Designing a minibinder against an Acinetobacter HicA toxin

The target was a HicA family toxin from a type II toxin-antitoxin system of Acinetobacter.

Target sequence: MFISETNKEFKDMNISNNRTIDRAAKALIKEGWTYRQSKGGHVVLKDPKTGFSLPAPVSPSCHRAEKNWLSAVKKIRQGVRP

Starting binder, 71 residues: SMKLEDFKEDLREAVEEIAERYPSKSEAIQKAFDRILDLIDELGPDGDQEFFMAWQMAMGIIEKEVLDPQQ

The predicted pose of the binder on its target:
């Protein structure tokens, strides 16, 4: 089950080994995104506005992976639209 | 492998929550998810990047069902 910002334990989590992704994921949770631990070992983040979600990579291999993840977050934030 | 099946379970949970949120599209979403599972088996994703890309592919397909008839 996804967990909201009211669960303060998320601040102690290591969501990603990439500092930028880890910080961005925690900021999203603070904004009201929910999260859950996946069976595959990732934190999955869900936008409560749209219901769409994405996993946070634990060990992204390069800066391009970081940019791709942030771009995906931006698309979700824009909402479900044509 | 256990990792791929865990990925599929995680994805199923996410898709089911979307179907619940958009109940008028629930049947179309579930049918699309059956196709997504076939695509994932064909792709055989492994490792963080491939799982991320497969997740993005899946969410893109589901988004189109949510936006129907605006396709």
């Amino acid at each position: 089950m996804f967990i909201s910002e009211t669960n303060k334990e998320f601040k102690d989590m290591n969501i990603s080994n990439n500092r930028t992704i880890d910080r961005a994921a925690k900021a999203l949770i603070k904004e009201g995104w929910t999260y859950r631990q996946s069976k595959g070992g990732h934190v999955v983040l869900k936008d409560p506005k749209t219901g769409f979600s994405l996993p946070a990579p634990v060990s992204p291999s390069c800066h391009r992976a970081e940019k791709n993840w942030l771009s995906a977050v931006k698309k979700i934030r824009q909402g479900v639209r044509p | 492998s256990m990792k791929l099946e865990d990925f599929k379970e995680d994805l199923r949970e996410a898709v089911e929550e979307i179907a619940e949120r958009y109940p008028s599209k629930s049947e179309a979403i579930q049918k699309a998810f059956d196709r997504i599972l076939d695509l994932i088996d064909e792709l055989g994703p492994d490792g963080d990047q491939e799982f991320f890309m497969a997740w993005q592919m899946a969410m893109g397909i589901i988004e189109k069902e949510v936006l129907d008839p605006q396709q």

The site spanned the target's strands, the adjoining loops and part of a helix. It had a basic side, with target R36, K39 and K46, and a largely nonpolar side, with target V44, F52, L54, P55 and V80. The starting binder faced the first mainly with helix 1 and the second with helix 3. All structures and binding effects described here were computed, not measured. Each mutant was built on, and compared with, the best design so far, called the incumbent.

1. I18L/F52I was predicted to boost binding. In helix 1, binder L18 kept the isoleucine's contact with target F52 and added G51. In helix 3, binder F52 had lain against target L54, P55, N68 and W69, whereas the smaller I52 sat on P55 and P57. Elsewhere, binder W55 gained a hydrogen bond to target S53 and L67 reached target F52, while binder I62 and V66 lost contacts. The helices may have settled more snugly, though neither replacement was tested alone. Both were carried forward.

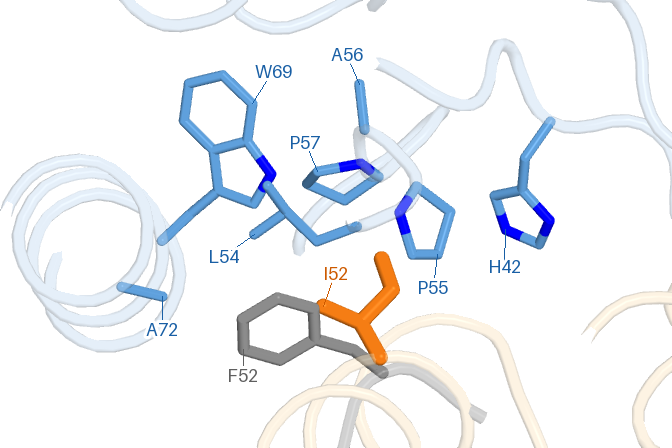
Binder F52I near target L54, P55, P57 and W69, with the old side chain gray, the new one orange and target residues blue. Only one of the repeated predictions is pictured each time, with dashes for its possible hydrogen bonds; the text goes by what most predictions agree on, which may be fewer bonds.

2. Y22M/W55L was computed to be highly unfavorable, and the binder could not be placed reliably. Binder Y22, in a loop, had hydrogen bonded to the backbone of target T50 and touched V80. Binder W55 had covered target V44, S53, L54 and P55 and hydrogen bonded to S53. Leucine has neither the broad ring nor its NH, which suggested a cause, but the lost tyrosine could also have mattered.

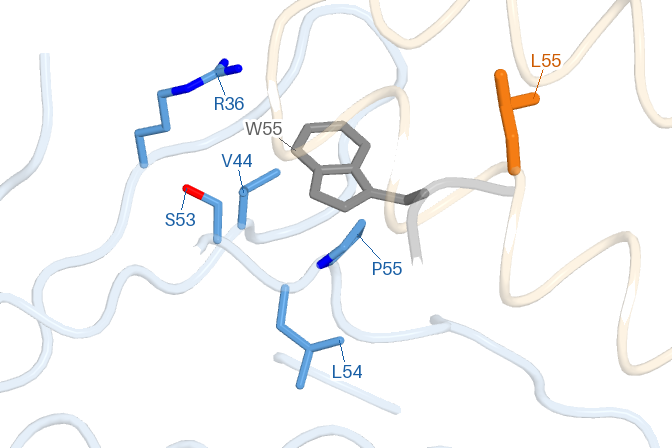
Binder W55L with target R36, V44, S53, L54 and P55.

3. With D48E alone, predicted affinity was higher, and the mutant became the incumbent. Either acid at this helix 3 position rested on target H42 and P57 and hydrogen bonded to H42 and the backbone of V58 and S59. The unchanged contacts did not explain the gain; perhaps the extra methylene let the carboxylate reach the same partners with less strain.

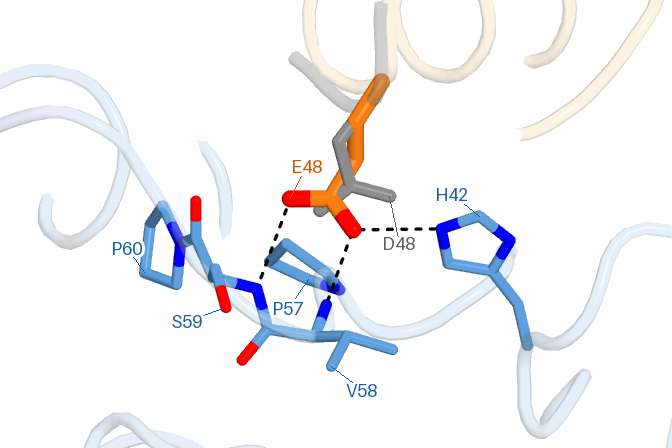
Binder D48E beside target H42, P57, V58 and S59.

4. R21M/M59W was superior by the score. Binder R21 had hydrogen bonded to the backbone of target K49, while M21 instead lay against G51 and P82. Binder W59 kept the methionine's contact with target F52 and added a hydrogen bond to the S53 backbone. Binder Y22 traded its bond to target T50 for contact with P82, and binder E63 engaged target V80. Better coverage of this nonpolar patch was a plausible reason, with the credit belonging to the pair. Both replacements were kept.

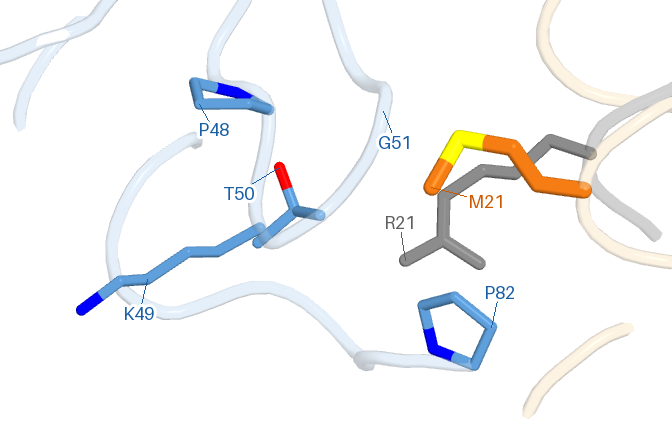
Binder R21M among target K49, T50, G51 and P82.

5. E9Q/L67V was expected to hurt binding badly. Binder E9 had formed a salt bridge with target K39, which the neutral Q9 hardly reached. Binder L67 had touched target F52 and V80, but the shorter V67 met R81 instead, and binder E63 lost its hydrogen bond to the V80 backbone. Both sides of the site were disturbed, so either replacement could have been responsible.

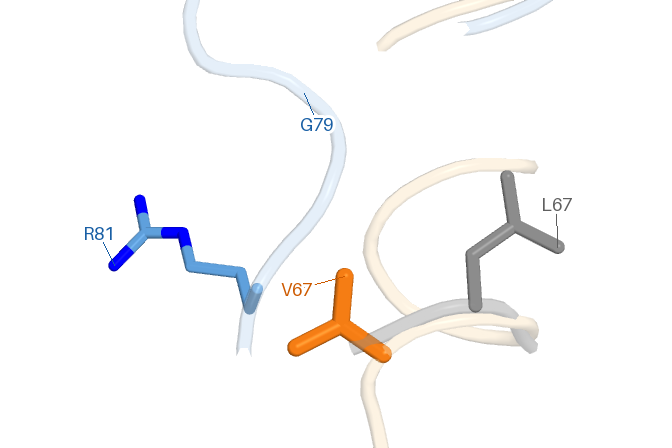
Binder L67V near target G79 and R81, with the old binder superimposed on the new pose.

6. E13P/E63D was predicted to diminish binding. Proline removed the salt bridge from binder E13 to target R36 and, lacking a backbone NH, may have distorted helix 1. Binder D63 formed a salt bridge with target R81, but gave up the glutamate's packing against F52 and V80 and its bond to the V80 backbone. The new charge pair apparently did not cover the combined losses.

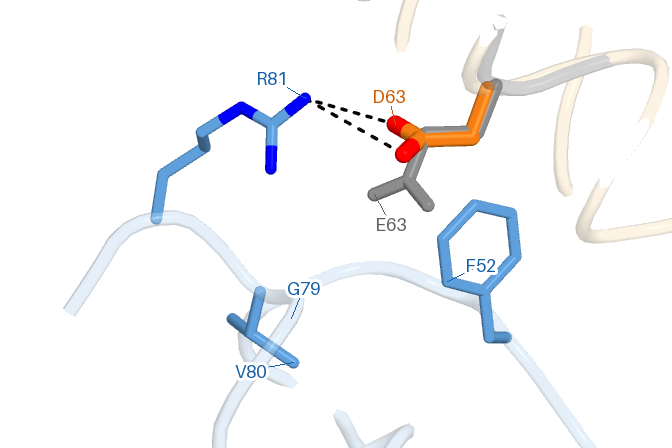
Binder E63D with target F52, G79, V80 and R81.

7. For E17A/Y22W, predicted affinity was much lower, and no trustworthy complex emerged. Binder E17 had touched target F2 and formed salt bridges with both R36 and K46, which alanine cannot do. Binder Y22 had rested on target P82, where tryptophan may have been too bulky. The two effects could not be separated.

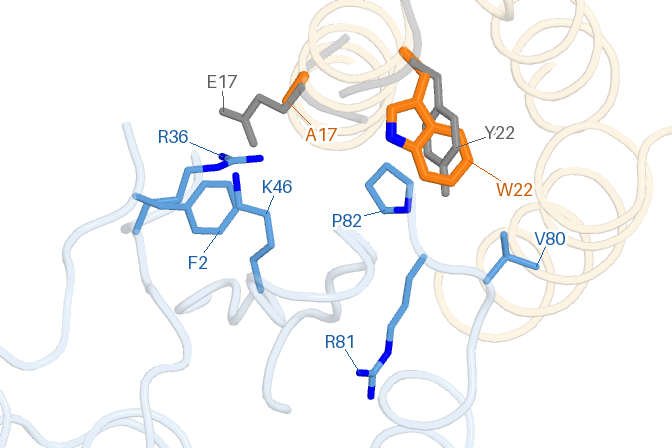
Binder E17A/Y22W overlaid on the incumbent's pose, with target F2, R36, K46 and P82.

8. Y22L/W55S was far inferior by the score, leaving the binding mode uncertain. Serine could hardly fill the space binder W55 had occupied over target V44 and S53 to P55, and leucine replaced the ring that touched target P82. As in mutant 2, losing the tryptophan looked costly, but binder position 22 had again changed with it.

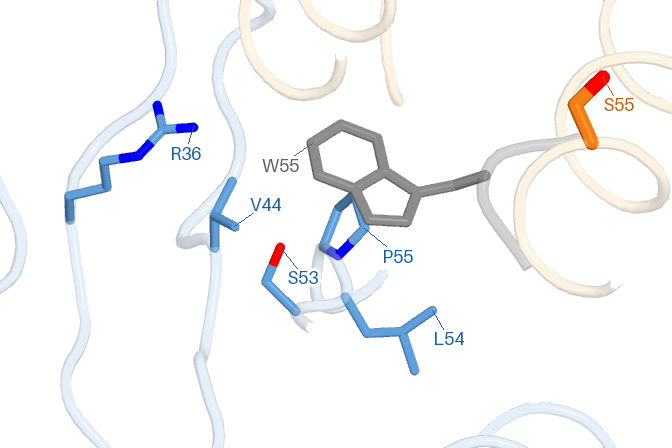
Binder W55S placed in the incumbent's pose, facing target V44, S53, L54 and P55.

9. A14P/L67V was computed to be strongly unfavorable and gave no dependable placement. Binder A14 had only grazed target R36 and S53, so any harm from proline more likely came through disruption of helix 1. The other replacement, shared with mutant 5, put a shorter, beta-branched residue where binder L67 had met target F52 and V80.

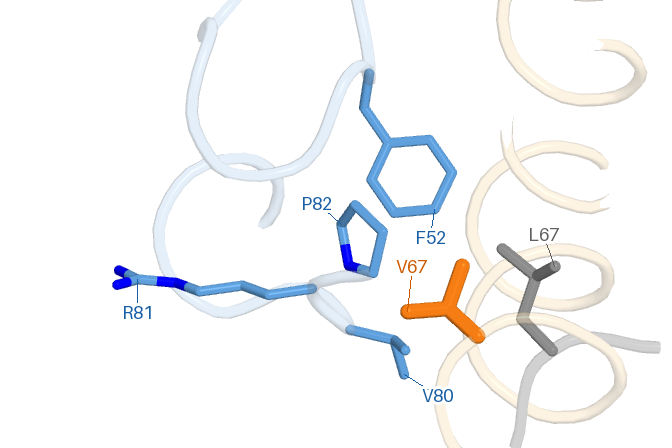
Binder L67V mapped onto the incumbent's pose, near target F52, V80 and R81.

10. I52W/D68V was predicted to diminish binding sharply. Binder W52 left target P55 and P57 for N68 and W69, two residues the original phenylalanine had also touched. In a binder loop, V68 contacted target V80 as the aspartate had. Together with mutant 1, this hinted that a compact side chain on the prolines suited position 52 better than an aromatic one, although removing the charge at 68 may have contributed.

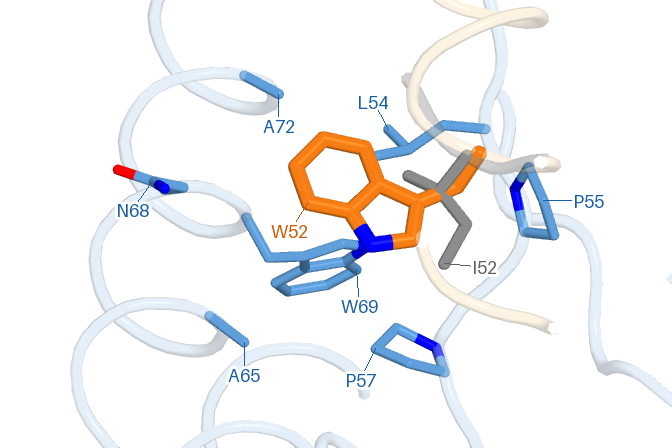
Binder I52W among target P55, P57, N68 and W69.

11. M2Q/E48L was expected to hurt a great deal, and the partners had no well-defined arrangement. Binder M2 had lain against target G40 and H42, a contact the more polar glutamine might have weakened. A leucine side chain at binder 48 could accept none of the hydrogen bonds from target H42, V58 and S59, which was a likely cost.

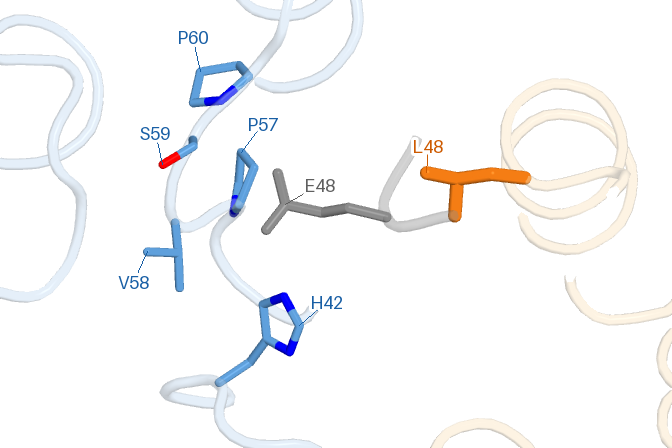
Binder E48L set in the incumbent's pose, beside target H42, P57, V58 and S59.

12. L18R/Q56L came out markedly inferior by the score. Binder R18 still touched target G51 and F52 and added a hydrogen bond to the T50 backbone. Binder L56 extended the glutamine's contact with target A72 to L54 and P82. However, binder M21 and Y22 both lost target P82, and E63 lost its bond to V80. The new contacts may have displaced more useful ones, or partly burying an arginine may have been expensive.

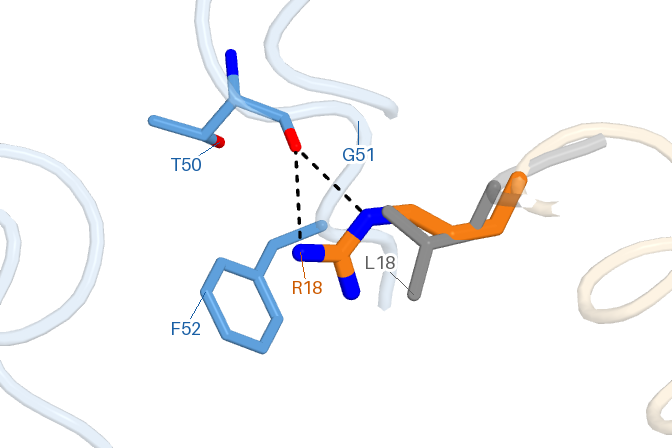
Binder L18R next to target T50, G51 and F52.

13. With E9Y/Q49I, predicted affinity was far lower and the docking was unresolved. Tyrosine removed the charge with which binder E9 had paired with target K39. Binder Q49 had touched target A65 and hydrogen bonded to S61, a bond unavailable to an isoleucine side chain. Either polar loss might have accounted for the result.

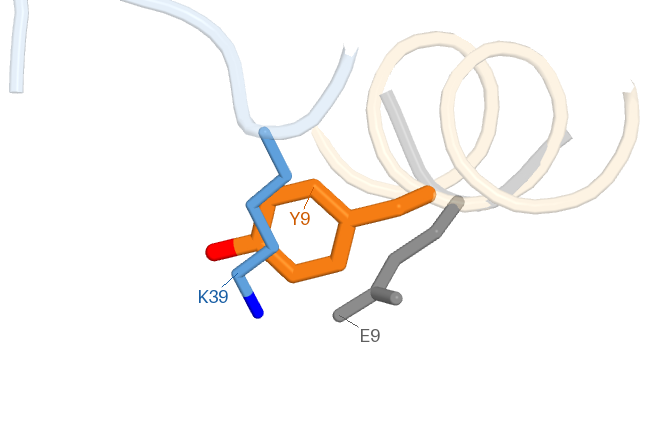
Binder E9Y superimposed on the incumbent's pose, with target K39.

14. E17D/L67F was computed to be unfavorable. Binder D17 retained target F2 and the salt bridge with K46 but lost the one with R36, suggesting that reach mattered as well as charge. Binder F67 touched target F52 and V80 as leucine had, yet binder M21 and Y22 came off target P82, and E63 off F52. Binder Y22 shifted to target T50 and V80. The larger ring may have crowded this patch.

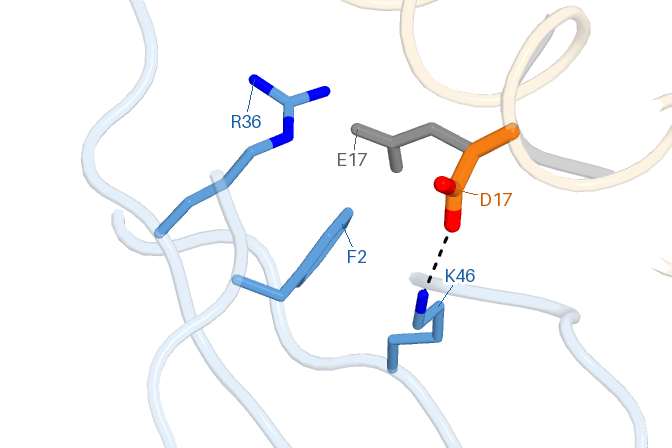
Binder E17D with target F2, R36 and K46.

15. D10Y/E17D was expected to hurt severely, and no credible bound structure resulted. Binder D10 had nestled against target S38 and K39, hydrogen bonding to S38 and the backbone of K39 and G40. A bulky tyrosine probably could not reproduce that network. E17D had appeared in the milder mutant 14, so suspicion fell mainly on D10Y, without proof.

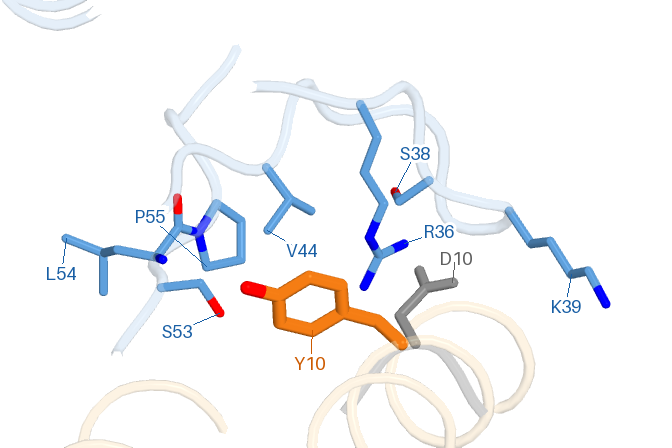
Binder D10Y overlaid on the incumbent's pose, near target R36, S38, K39 and V44.

16. E48Y alone was predicted to diminish binding greatly, with the binder's position left in doubt. Binder E48 had hydrogen bonded to target H42 and the backbone of V58 and S59. That loop appeared to need a carboxylate, which can accept several hydrogen bonds in a small space. This reading fitted aspartate and glutamate as well as the poor results with tyrosine and the leucine-containing mutant 11.

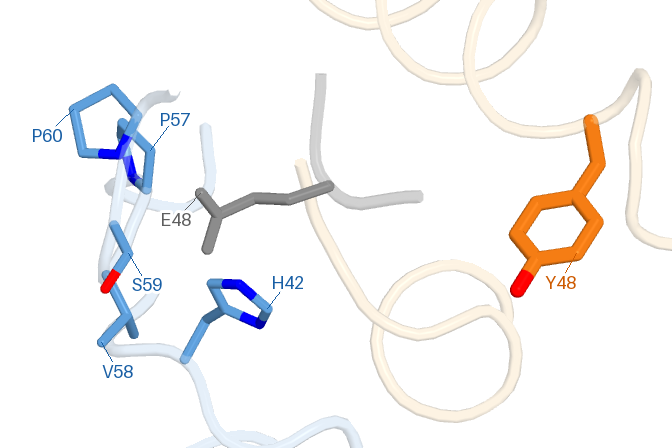
Binder E48Y placed in the incumbent's pose, with target H42, P57, V58 and S59.

The best design overall was mutant 4, which carried I18L/R21M/D48E/F52I/M59W. Its predicted affinity was much higher than that of the starting binder, and its interface was modelled with confidence.

Final sequence: SMKLEDFKEDLREAVEELAEMYPSKSEAIQKAFDRILDLIDELGPDGEQEFIMAWQMAWGIIEKEVLDPQQ

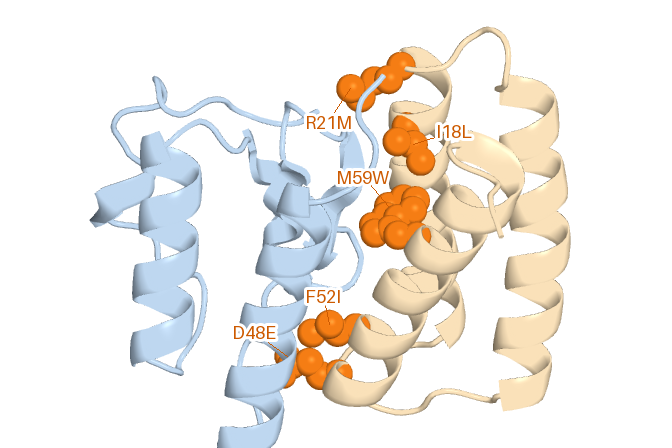
The final complex, with the target pale blue, the binder pale orange and side chains that differ from the start as orange spheres.

On helix 1, the predictions favored an acidic face: binder E9 for target K39, E13 for R36, the longer acid E17 for both R36 and K46, and a small D10 for target S38 to G40. On helix 3 they favored glutamate at binder 48, against target H42 and the V58 and S59 backbone. Only that position was tested in isolation, so the other preferences were inferred from paired replacements.

On the nonpolar side, the predictions favored tryptophans at binder 55 and 59, combining packing with hydrogen bonds to the target S53 backbone, and a compact isoleucine at 52 on target P55 and P57. Leucines at binder 18 and 67 met target F52, while binder M21, Y22 and E63 covered target P82 and V80. The changes to avoid were prolines in helix 1, neutralized or shortened interface acids, an aromatic residue at binder 48 or 52, a smaller residue at 55, and new contacts gained at the expense of existing ones around target V80 and P82.